# Mutating a nanobody against a Photobacterium DUF3653 protein

The target was a DUF3653 domain-containing protein from Photobacterium, possibly just one domain of it. The site lay on helices near the N-terminus and a short loop between them. The binder was a 112-residue nanobody.

Target sequence: MLHESFVKLFWRHFDSINQAAAWFHVRPITIKRWLDGDIDVNPMAEKLLIIRARGYLPDDTRWMGFRVDEERCIIITPEGRVFSPKELDSWALRFD

Starting nanobody: EVQLVESGGGLVQAGGSLRLSCVASGINVSESALAWYRQPPGNERDWVATIYKKITVYADSVKGRFTVSRDNAKNTLYLQMNSLEPEDTATYYCWDQFNAIWGQGTLVTVSS

Folding the sequences together gives this model.
């Protein structure tokens, strides 16, 4: 992706250089160099950020509007309803 | 020592405008990755906008209404807030992303 597009997407998903460095498994200086455009963003890191931005959901219209909040460990529906994995897993018990 | 001091908060009616300032010391705002965050009452801090060099990026909820700028001579970051809504009520914080330093915040209250 274009450098500016990467930088904009990055800031939407990370609060700090250190947070991002830990997530990408790189040094903080590498993050700064990516943001500055001093080095090309690692193509795998770029792909990982895109996957994260989708909420780890497939690029499929049936998932439109769904989000995953990784830090809270929840899925959020287009209407704003929130479900934990435990809540989703218990759904089948109601019908079996 | 890096310090960030926000000011300019206050009470404003919906549809109004307000400009926040963040005066920095110990860093140069021209060389820093600086952001605005806000914390609505009883909620977590939310990202508002970031400026680094020539690139600015905004949260969807404020895009088109808020503008970040800086004055390098005054070493100050600004947040111009237009078309304010009651949902914009929050304590607004300046954040230095490189040094992980928060300002103390400035309260903005938007009344209906």
């Amino acid at each position: 992706m274009l450098h500016e597009s990467f930088v904009k997407l990055f800031w939407r998903h990370f609060d700090s250089i250190n947070q991002a460095a830990a997530w990408f498994h790189v040094r903080p200086i590498t993050i700064k160099r990516w943001l500055d455009g001093d080095i090309d963003v690692n193509p795998m890191a770029e792909k990982l950020l895109i996957i994260r931005a989708r909420g780890y959901l497939p690029d499929d219209t049936r998932w439109m509007g769904f989000r995953v909040d990784e830090e809270r460990c929840i899925i959020i529906t287009p209407e704003g309803r929130v479900f934990s994995p435990k809540e989703l897993d218990s759904w089948a018990l109601r019908f079996d | 020592e890096v310090q960030l001091v926000e000011s300019g908060g206050g009470l404003v009616q919906a549809g109004g405008s307000l400009r926040l300032s963040c005066v920095a010391s110990g860093i140069n705002v021209s060389e820093s990755a600086l952001a605005w965050y806000r914390q609505p009452p009883g909620n977590e801090r939310d990202w508002v906008a970031t400026i680094y060099k020539k690139i600015t990026v905004y949260a969807d909820s404020v895009k088109g209404r808020f503008t970040v700028s800086r004055d390098n001579a005054k070493n100050t970051l600004y947040l111009q807030m237009n078309s304010l809504e009651p949902e914009d009520t929050a304590t607004y914080y300046c954040w230095d992303q490189f040094n992980a330093i928060w300002g103390q915040g400035t309260l903005v209250t938007v009344s209906s």

Both chains are numbered sequentially, so nanobody positions do not follow an antibody numbering scheme. The site mixed hydrophobic target residues (Val7, Trp11, Ile17, Leu35) with charged ones (Glu4, Lys8, Arg12, Asp15, Lys32, Asp36).

Every structure and binding effect here was computed, and nothing was measured. Each step mutated the best nanobody so far, called the baseline, and was compared with it.

## Step 1: Y52K and A59W

Both mutations were in CDR2. Tyr52 lay against target Leu35 and Asp36 and hydrogen-bonded to the latter, while Ala59 only grazed target Arg12. With this pair, the binder ended up with far worse predicted binding, and the baseline stayed.

No reliable binding pose emerged. Losing the aromatic ring or forcing in a bulky tryptophan could each have been responsible.

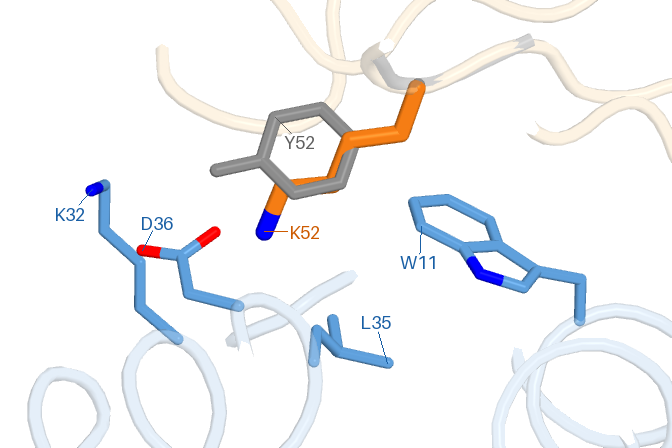
Y52K overlaid on the baseline pose, with the old side chain in gray, the new one in orange and target Trp11, Lys32, Leu35 and Asp36 in blue. In every panel, a dashed line is a polar contact in that particular model; the discussion ignores those that don't recur across predictions.

## Step 2: Q97G

Gln97, in CDR3, rested on target Trp11 and Asp15 and hydrogen-bonded to the Asp15 backbone. The computed verdict on Q97G was beneficial, and it became the baseline.

Gly97 formed a backbone-to-backbone hydrogen bond with target Ile17. Binder Trp95 gained packing against Asp15, while binder Val57 lost its contact with Trp11. Removing the side chain probably let CDR3 come close enough for the two backbones to pair.

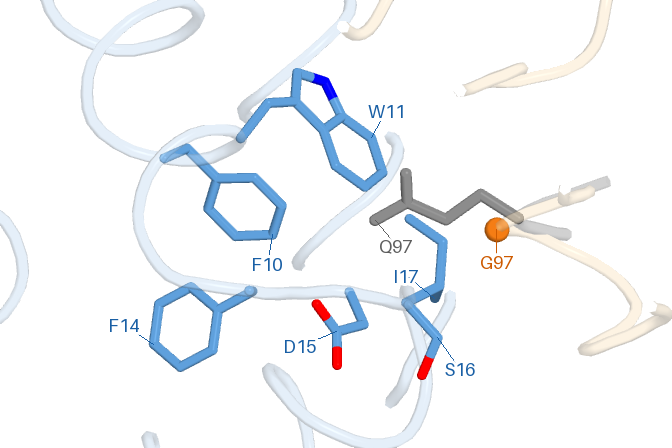
Q97G beside target Trp11, Asp15, Ser16 and Ile17.

## Step 3: F98Y

Phe98, also in CDR3, sat against target Trp11, Ile17 and Lys32. With F98Y made, binding was expected to be poorer, so phenylalanine stayed.

Tyrosine kept the Ile17 and Lys32 contacts but lost Trp11. Its extra hydroxyl may have shifted the ring within a largely hydrophobic patch.

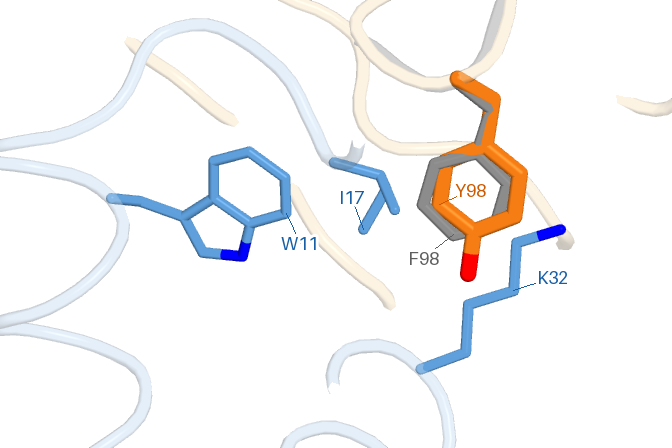
F98Y with target Trp11, Ile17 and Lys32.

## Step 4: F98R

Here arginine replaced the same ring, with its contacts to target Trp11, Ile17 and Lys32. The binder ended up far worse in the prediction, and the mutation was dropped.

The model could not place it convincingly. A flexible, positive side chain was presumably a poor substitute on a hydrophobic surface bordered by a lysine.

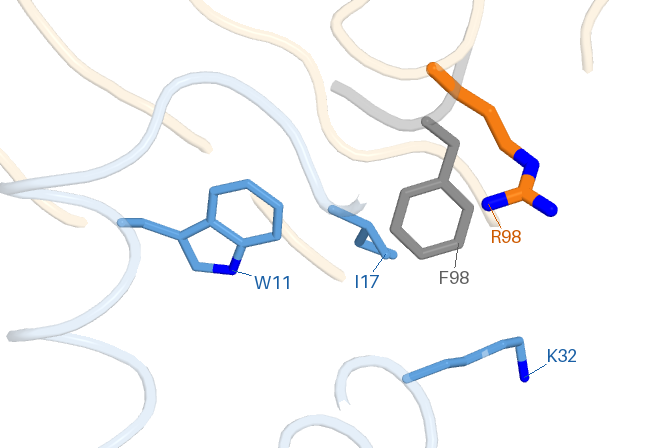
F98R near target Trp11, Ile17 and Lys32.

## Step 5: G97E

Gly97 held the backbone hydrogen bond to target Ile17. The predicted verdict on G97E was strongly detrimental, and glycine was retained.

There was no dependable pose to inspect. Bulk alone seemed an incomplete explanation, since the similarly sized glutamine had been accommodated. Glutamate may also have brought a negative charge too near target Asp15.

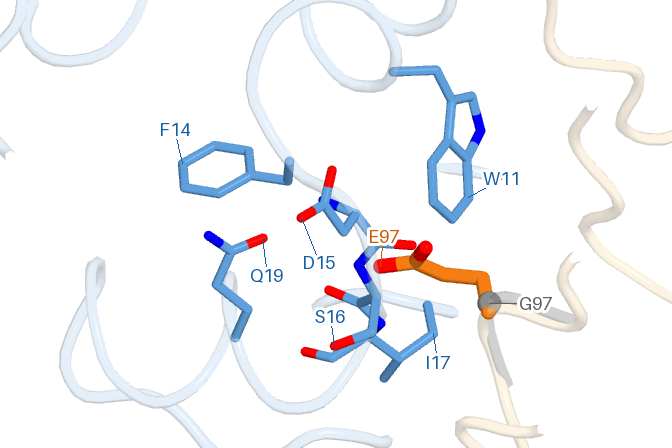
G97E overlaid on the baseline pose, near target Trp11, Asp15, Ser16 and Ile17.

## Step 6: K53L

Lys53, in CDR2, formed a salt bridge with target Asp36. With leucine there, modelled binding was far poorer, and the baseline was unchanged.

The complex had no well-defined arrangement. Leucine cannot pair with a carboxylate, so the loss of the salt bridge was the likeliest cause.

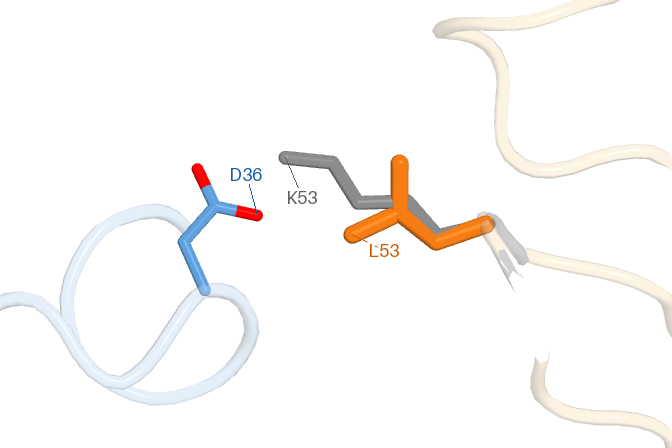
K53L overlaid on the baseline pose, beside target Asp36.

## Step 7: I55T

Ile55, in CDR2, nestled against Glu4, Val7 and Lys8 on the target's first helix. As for I55T, predicted binding ended up far worse, so isoleucine stayed.

No trustworthy pose was found. Threonine keeps the beta branch but is smaller and polar, so it probably covered less of Val7 and the hydrocarbon parts of the two charged side chains.

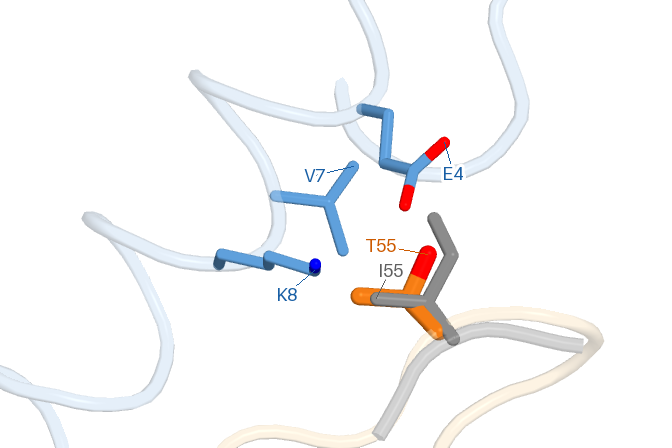
I55T overlaid on the baseline pose, with target Glu4, Val7 and Lys8.

## Step 8: I55L

This mutation swapped the same isoleucine, lying on target Glu4, Val7 and Lys8, for its isomer. The computed verdict was heavily detrimental, and it was not kept.

The binder again lacked a reliable placement. Leucine has the same size and similar hydrophobicity but branches one carbon further out, which suggested that shape mattered here too.

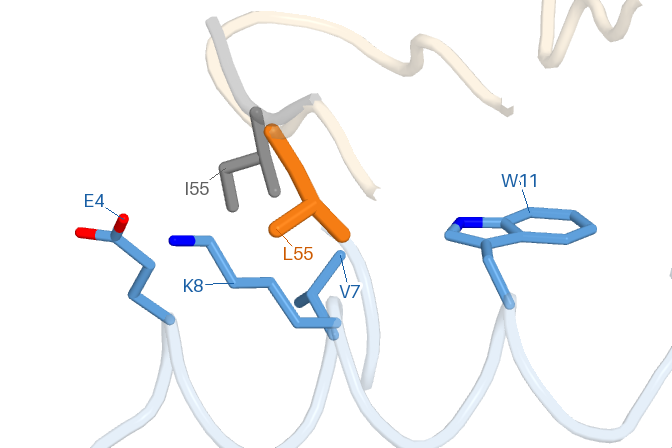
I55L overlaid on the baseline pose, with target Glu4, Val7, Lys8 and Trp11.

## Step 9: S32T and Y58N

Ser32, in CDR1, had no consistent contact with the target. Tyr58, in CDR2, made a backbone hydrogen bond to target Arg12. With both mutations made, binding was expected to be better, and the pair entered the baseline.

Thr32 still had no regular partner, and Asn58 kept the Arg12 bond. Elsewhere, framework Tyr37 picked up packing against target Asp15. These contacts did little to explain the gain, and neither mutation was tested alone.

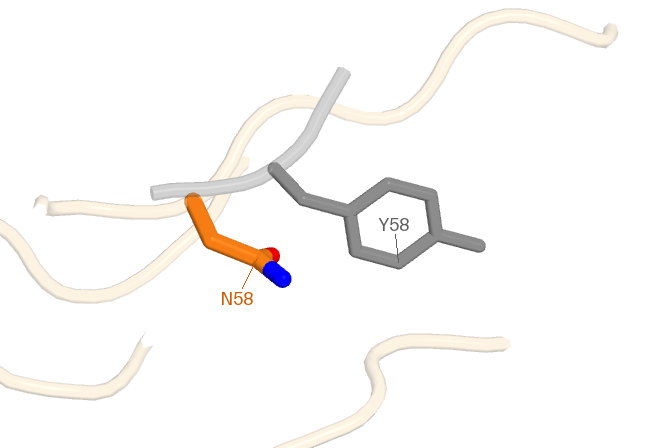
Y58N, with no target residue close enough to be drawn.

## Step 10: A59V and F98S

Ala59 brushed target Arg12, and Phe98 lay on target Trp11, Ile17 and Lys32. With this pair, the binder ended up with worse predicted binding, and neither mutation was carried forward.

Val59 made the same slight contact, whereas Ser98 gave up all three partners and only skimmed target Asn18. The Gly97 bond to Ile17 and the Tyr37 packing on Asp15 disappeared, and binder Lys53 sat close to the like-charged target Lys32. Losing the ring plausibly loosened CDR3, though A59V could have contributed.

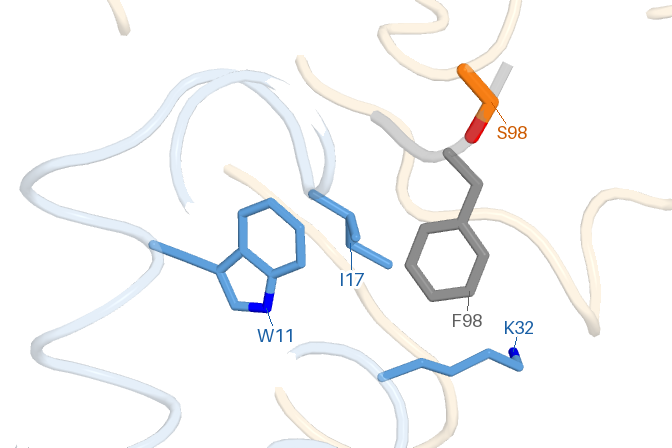
F98S with target Trp11, Ile17 and Lys32.

## Step 11: Y52F

Tyr52 touched target Leu35 and hydrogen-bonded to target Asp36. The predicted verdict on Y52F was inconsequential, so the baseline kept tyrosine.

Phenylalanine lost the hydrogen bond, stayed on Leu35 and added a contact with target Val7. Either the hydroxyl contributed little or the extra hydrophobic packing made up for it.

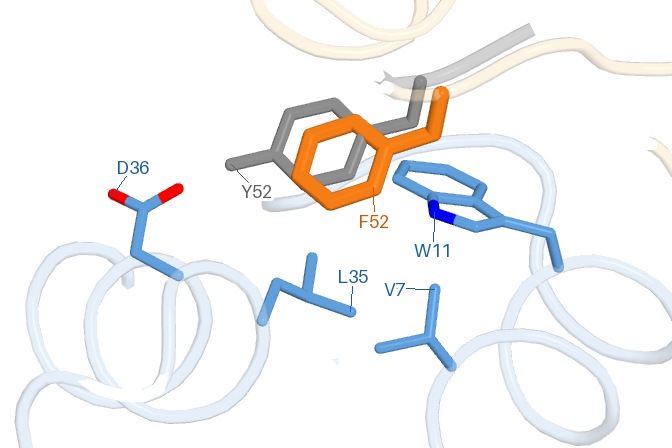
Y52F among target Val7, Trp11, Leu35 and Asp36.

## Step 12: Y52F and F98I

This step altered both Tyr52, which contacted target Leu35 and Asp36, and Phe98, which contacted target Trp11, Ile17 and Lys32. With both changed, binding was expected to be far poorer, and the baseline stood.

No credible pose resulted. Because Y52F alone had been about neutral, F98I was the likely cause, at least in this combination. Branched isoleucine probably could not reproduce the broad, flat face of phenylalanine.

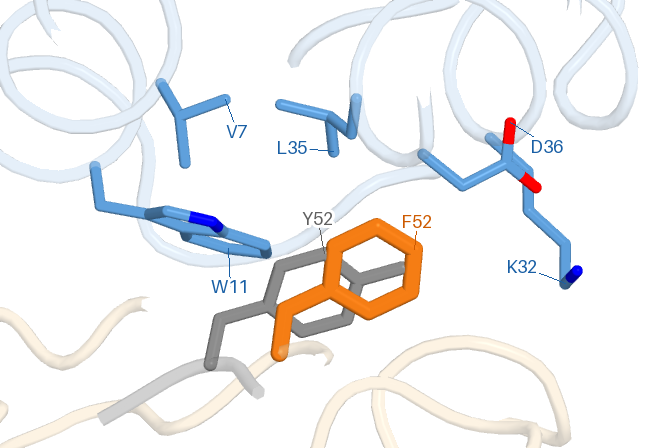
Y52F in the double mutant, with target Val7, Trp11, Lys32, Leu35 and Asp36.

## Step 13: T50M and G97H

Thr50, in CDR2, rested on target Trp11, and Gly97 paired with the backbone of target Ile17. For this variant, modelled binding ended up far worse, and both mutations were discarded.

The binder's position was uncertain. Both replacements added bulk near Trp11, so crowding was plausible, but their effects could not be separated.

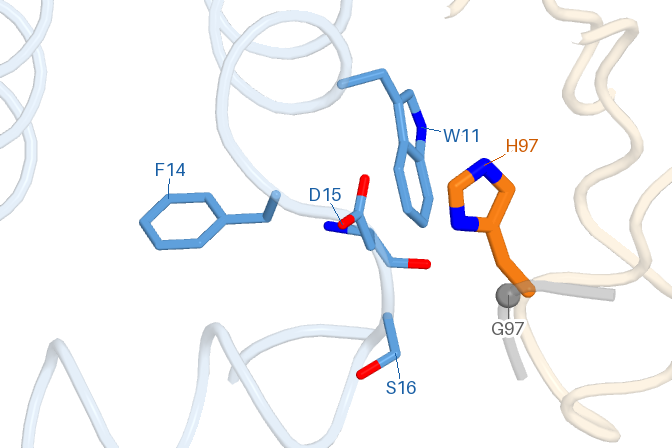
G97H near target Trp11, Phe14, Asp15 and Ser16.

## Step 14: Y52H and T56N

Tyr52 had its contact with target Leu35 and its hydrogen bond to Asp36, while Thr56, also in CDR2, lightly touched target Lys8. The computed verdict on the pair was detrimental, leaving the baseline in place.

His52 kept both interactions and Asn56 still grazed Lys8, so the contacts did not explain the decline. Histidine's smaller, more polar ring may have packed less well, but T56N could also have been responsible.

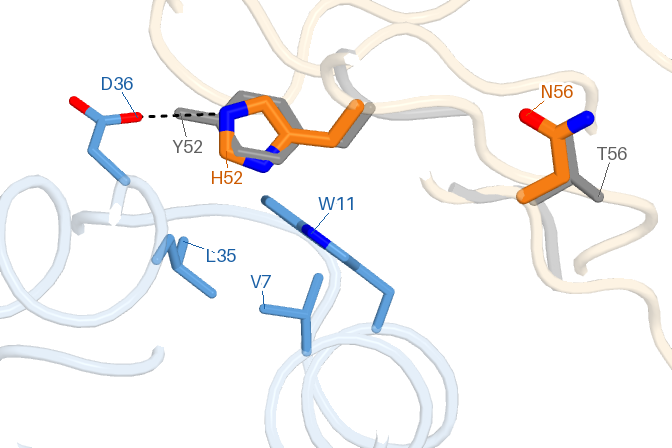
The Y52H and T56N variant, with target Val7, Trp11, Leu35 and Asp36.

## Step 15: K53L

K53L was tried again, now on the baseline carrying S32T and Y58N, where Lys53 still formed its salt bridge to target Asp36. With the mutation made, binding was predicted to be far poorer, and lysine stayed.

As before, no convincing pose appeared. The same result in two backgrounds strengthened the inference that this charge pair helped anchor CDR2.

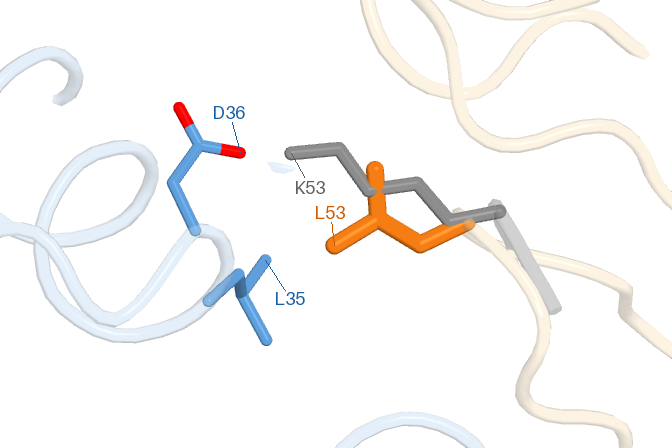
K53L next to target Leu35 and Asp36.

## Step 16: G97D

Aspartate replaced Gly97, the residue bonded to the backbone of target Ile17. The binder ended up with far worse computed binding, so glycine remained.

The model settled on no reliable arrangement. Like glutamate, aspartate probably obstructed the close backbone approach while placing a negative charge near target Asp15.

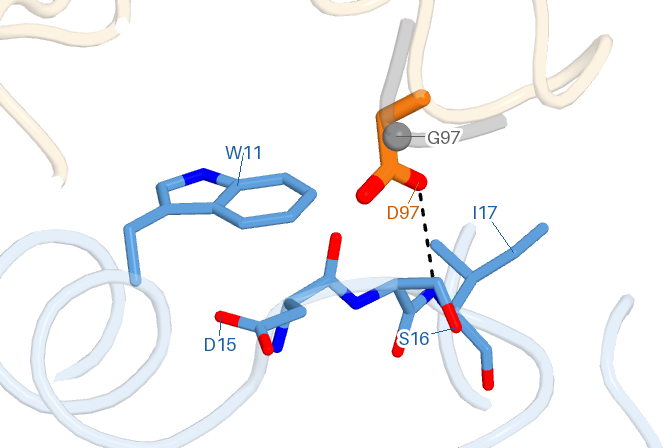
G97D beside target Trp11, Asp15, Ser16 and Ile17.

## Step 17: A100E

Ala100, in CDR3, had no lasting contact with the target. The predicted verdict on A100E was beneficial, and it joined the baseline.

Glu100 hydrogen-bonded to target Ser16 and Asn18 and also lay against Ser16. The longer side chain apparently reached polar groups that alanine could not, giving its carboxylate neutral hydrogen-bond donors as partners.

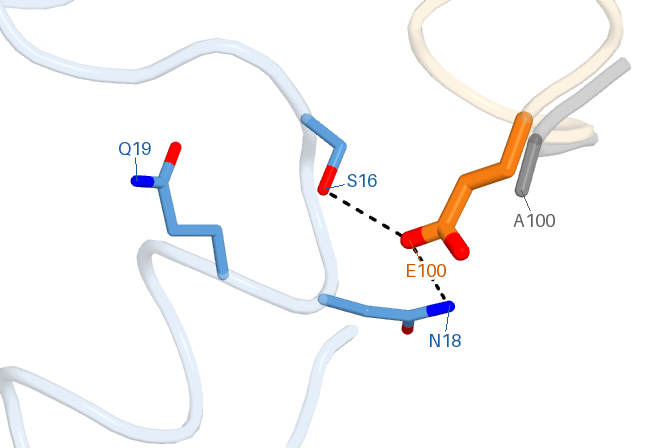
A100E with target Ser16, Asn18 and Gln19.

## Step 18: I55P

Ile55 still sat on target Glu4, Val7 and Lys8. With proline in its place, binding was expected to be far poorer, and the baseline held.

No dependable pose was obtained. Proline offers less reach and restricts the backbone, so it may have both lost the packing and distorted CDR2.

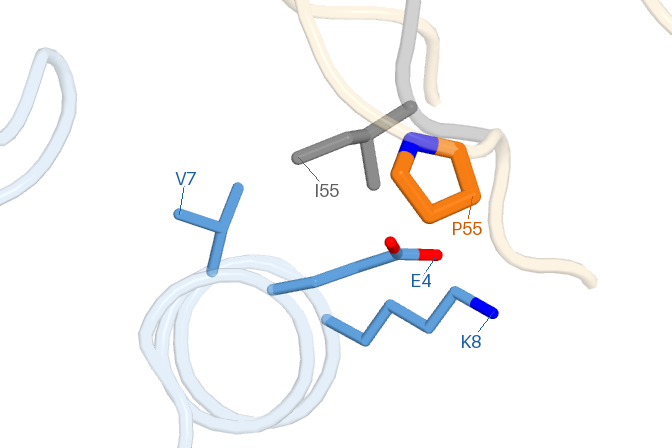
I55P overlaid on the baseline pose, with target Glu4, Val7 and Lys8.

## What this target wants from a binder

The best design came from step 17 and carried S32T, Y58N, Q97G and A100E. It was predicted to bind far better than the starting nanobody, although its modelled interface was only moderately confident.

Final nanobody: EVQLVESGGGLVQAGGSLRLSCVASGINVSETALAWYRQPPGNERDWVATIYKKITVNADSVKGRFTVSRDNAKNTLYLQMNSLEPEDTATYYCWDGFNEIWGQGTLVTVSS

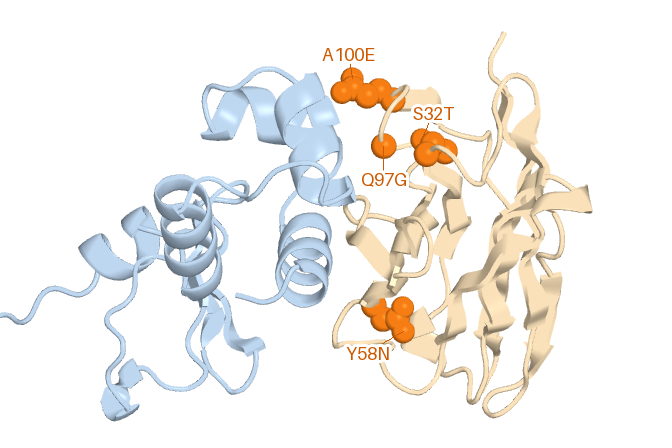
The final complex, with the target in pale blue, the binder in pale orange and side chains that differ from the start as orange spheres.

In the binder's CDR3, the predictions favored glycine at 97 for backbone pairing with target Ile17, phenylalanine at 98 against Trp11, Ile17 and Lys32, and glutamate at 100 to reach Ser16 and Asn18. In CDR2, they favored tyrosine or phenylalanine at 52 over target Leu35, lysine at 53 opposite Asp36, and isoleucine at 55 on Glu4, Val7 and Lys8. Thr32 and Asn58 were favored only as a pair.

Other contacts supported the modelled interface but were never tested individually. Binder Ala33 and Thr50 lay on target Trp11, and Tyr37 and Trp95 hydrogen-bonded to Asp15. Binder Trp47, Val57 and Asp60 surrounded target Arg12, with Asp60 forming a salt bridge.

The predictions argued against acidic residues at 97, replacing the lysine at 53 with leucine, and every substitute tried at 55 and 98. Even conservative swaps such as I55L and F98Y were disfavored, which suggested that these hydrophobic patches needed a close match in shape as well as chemistry.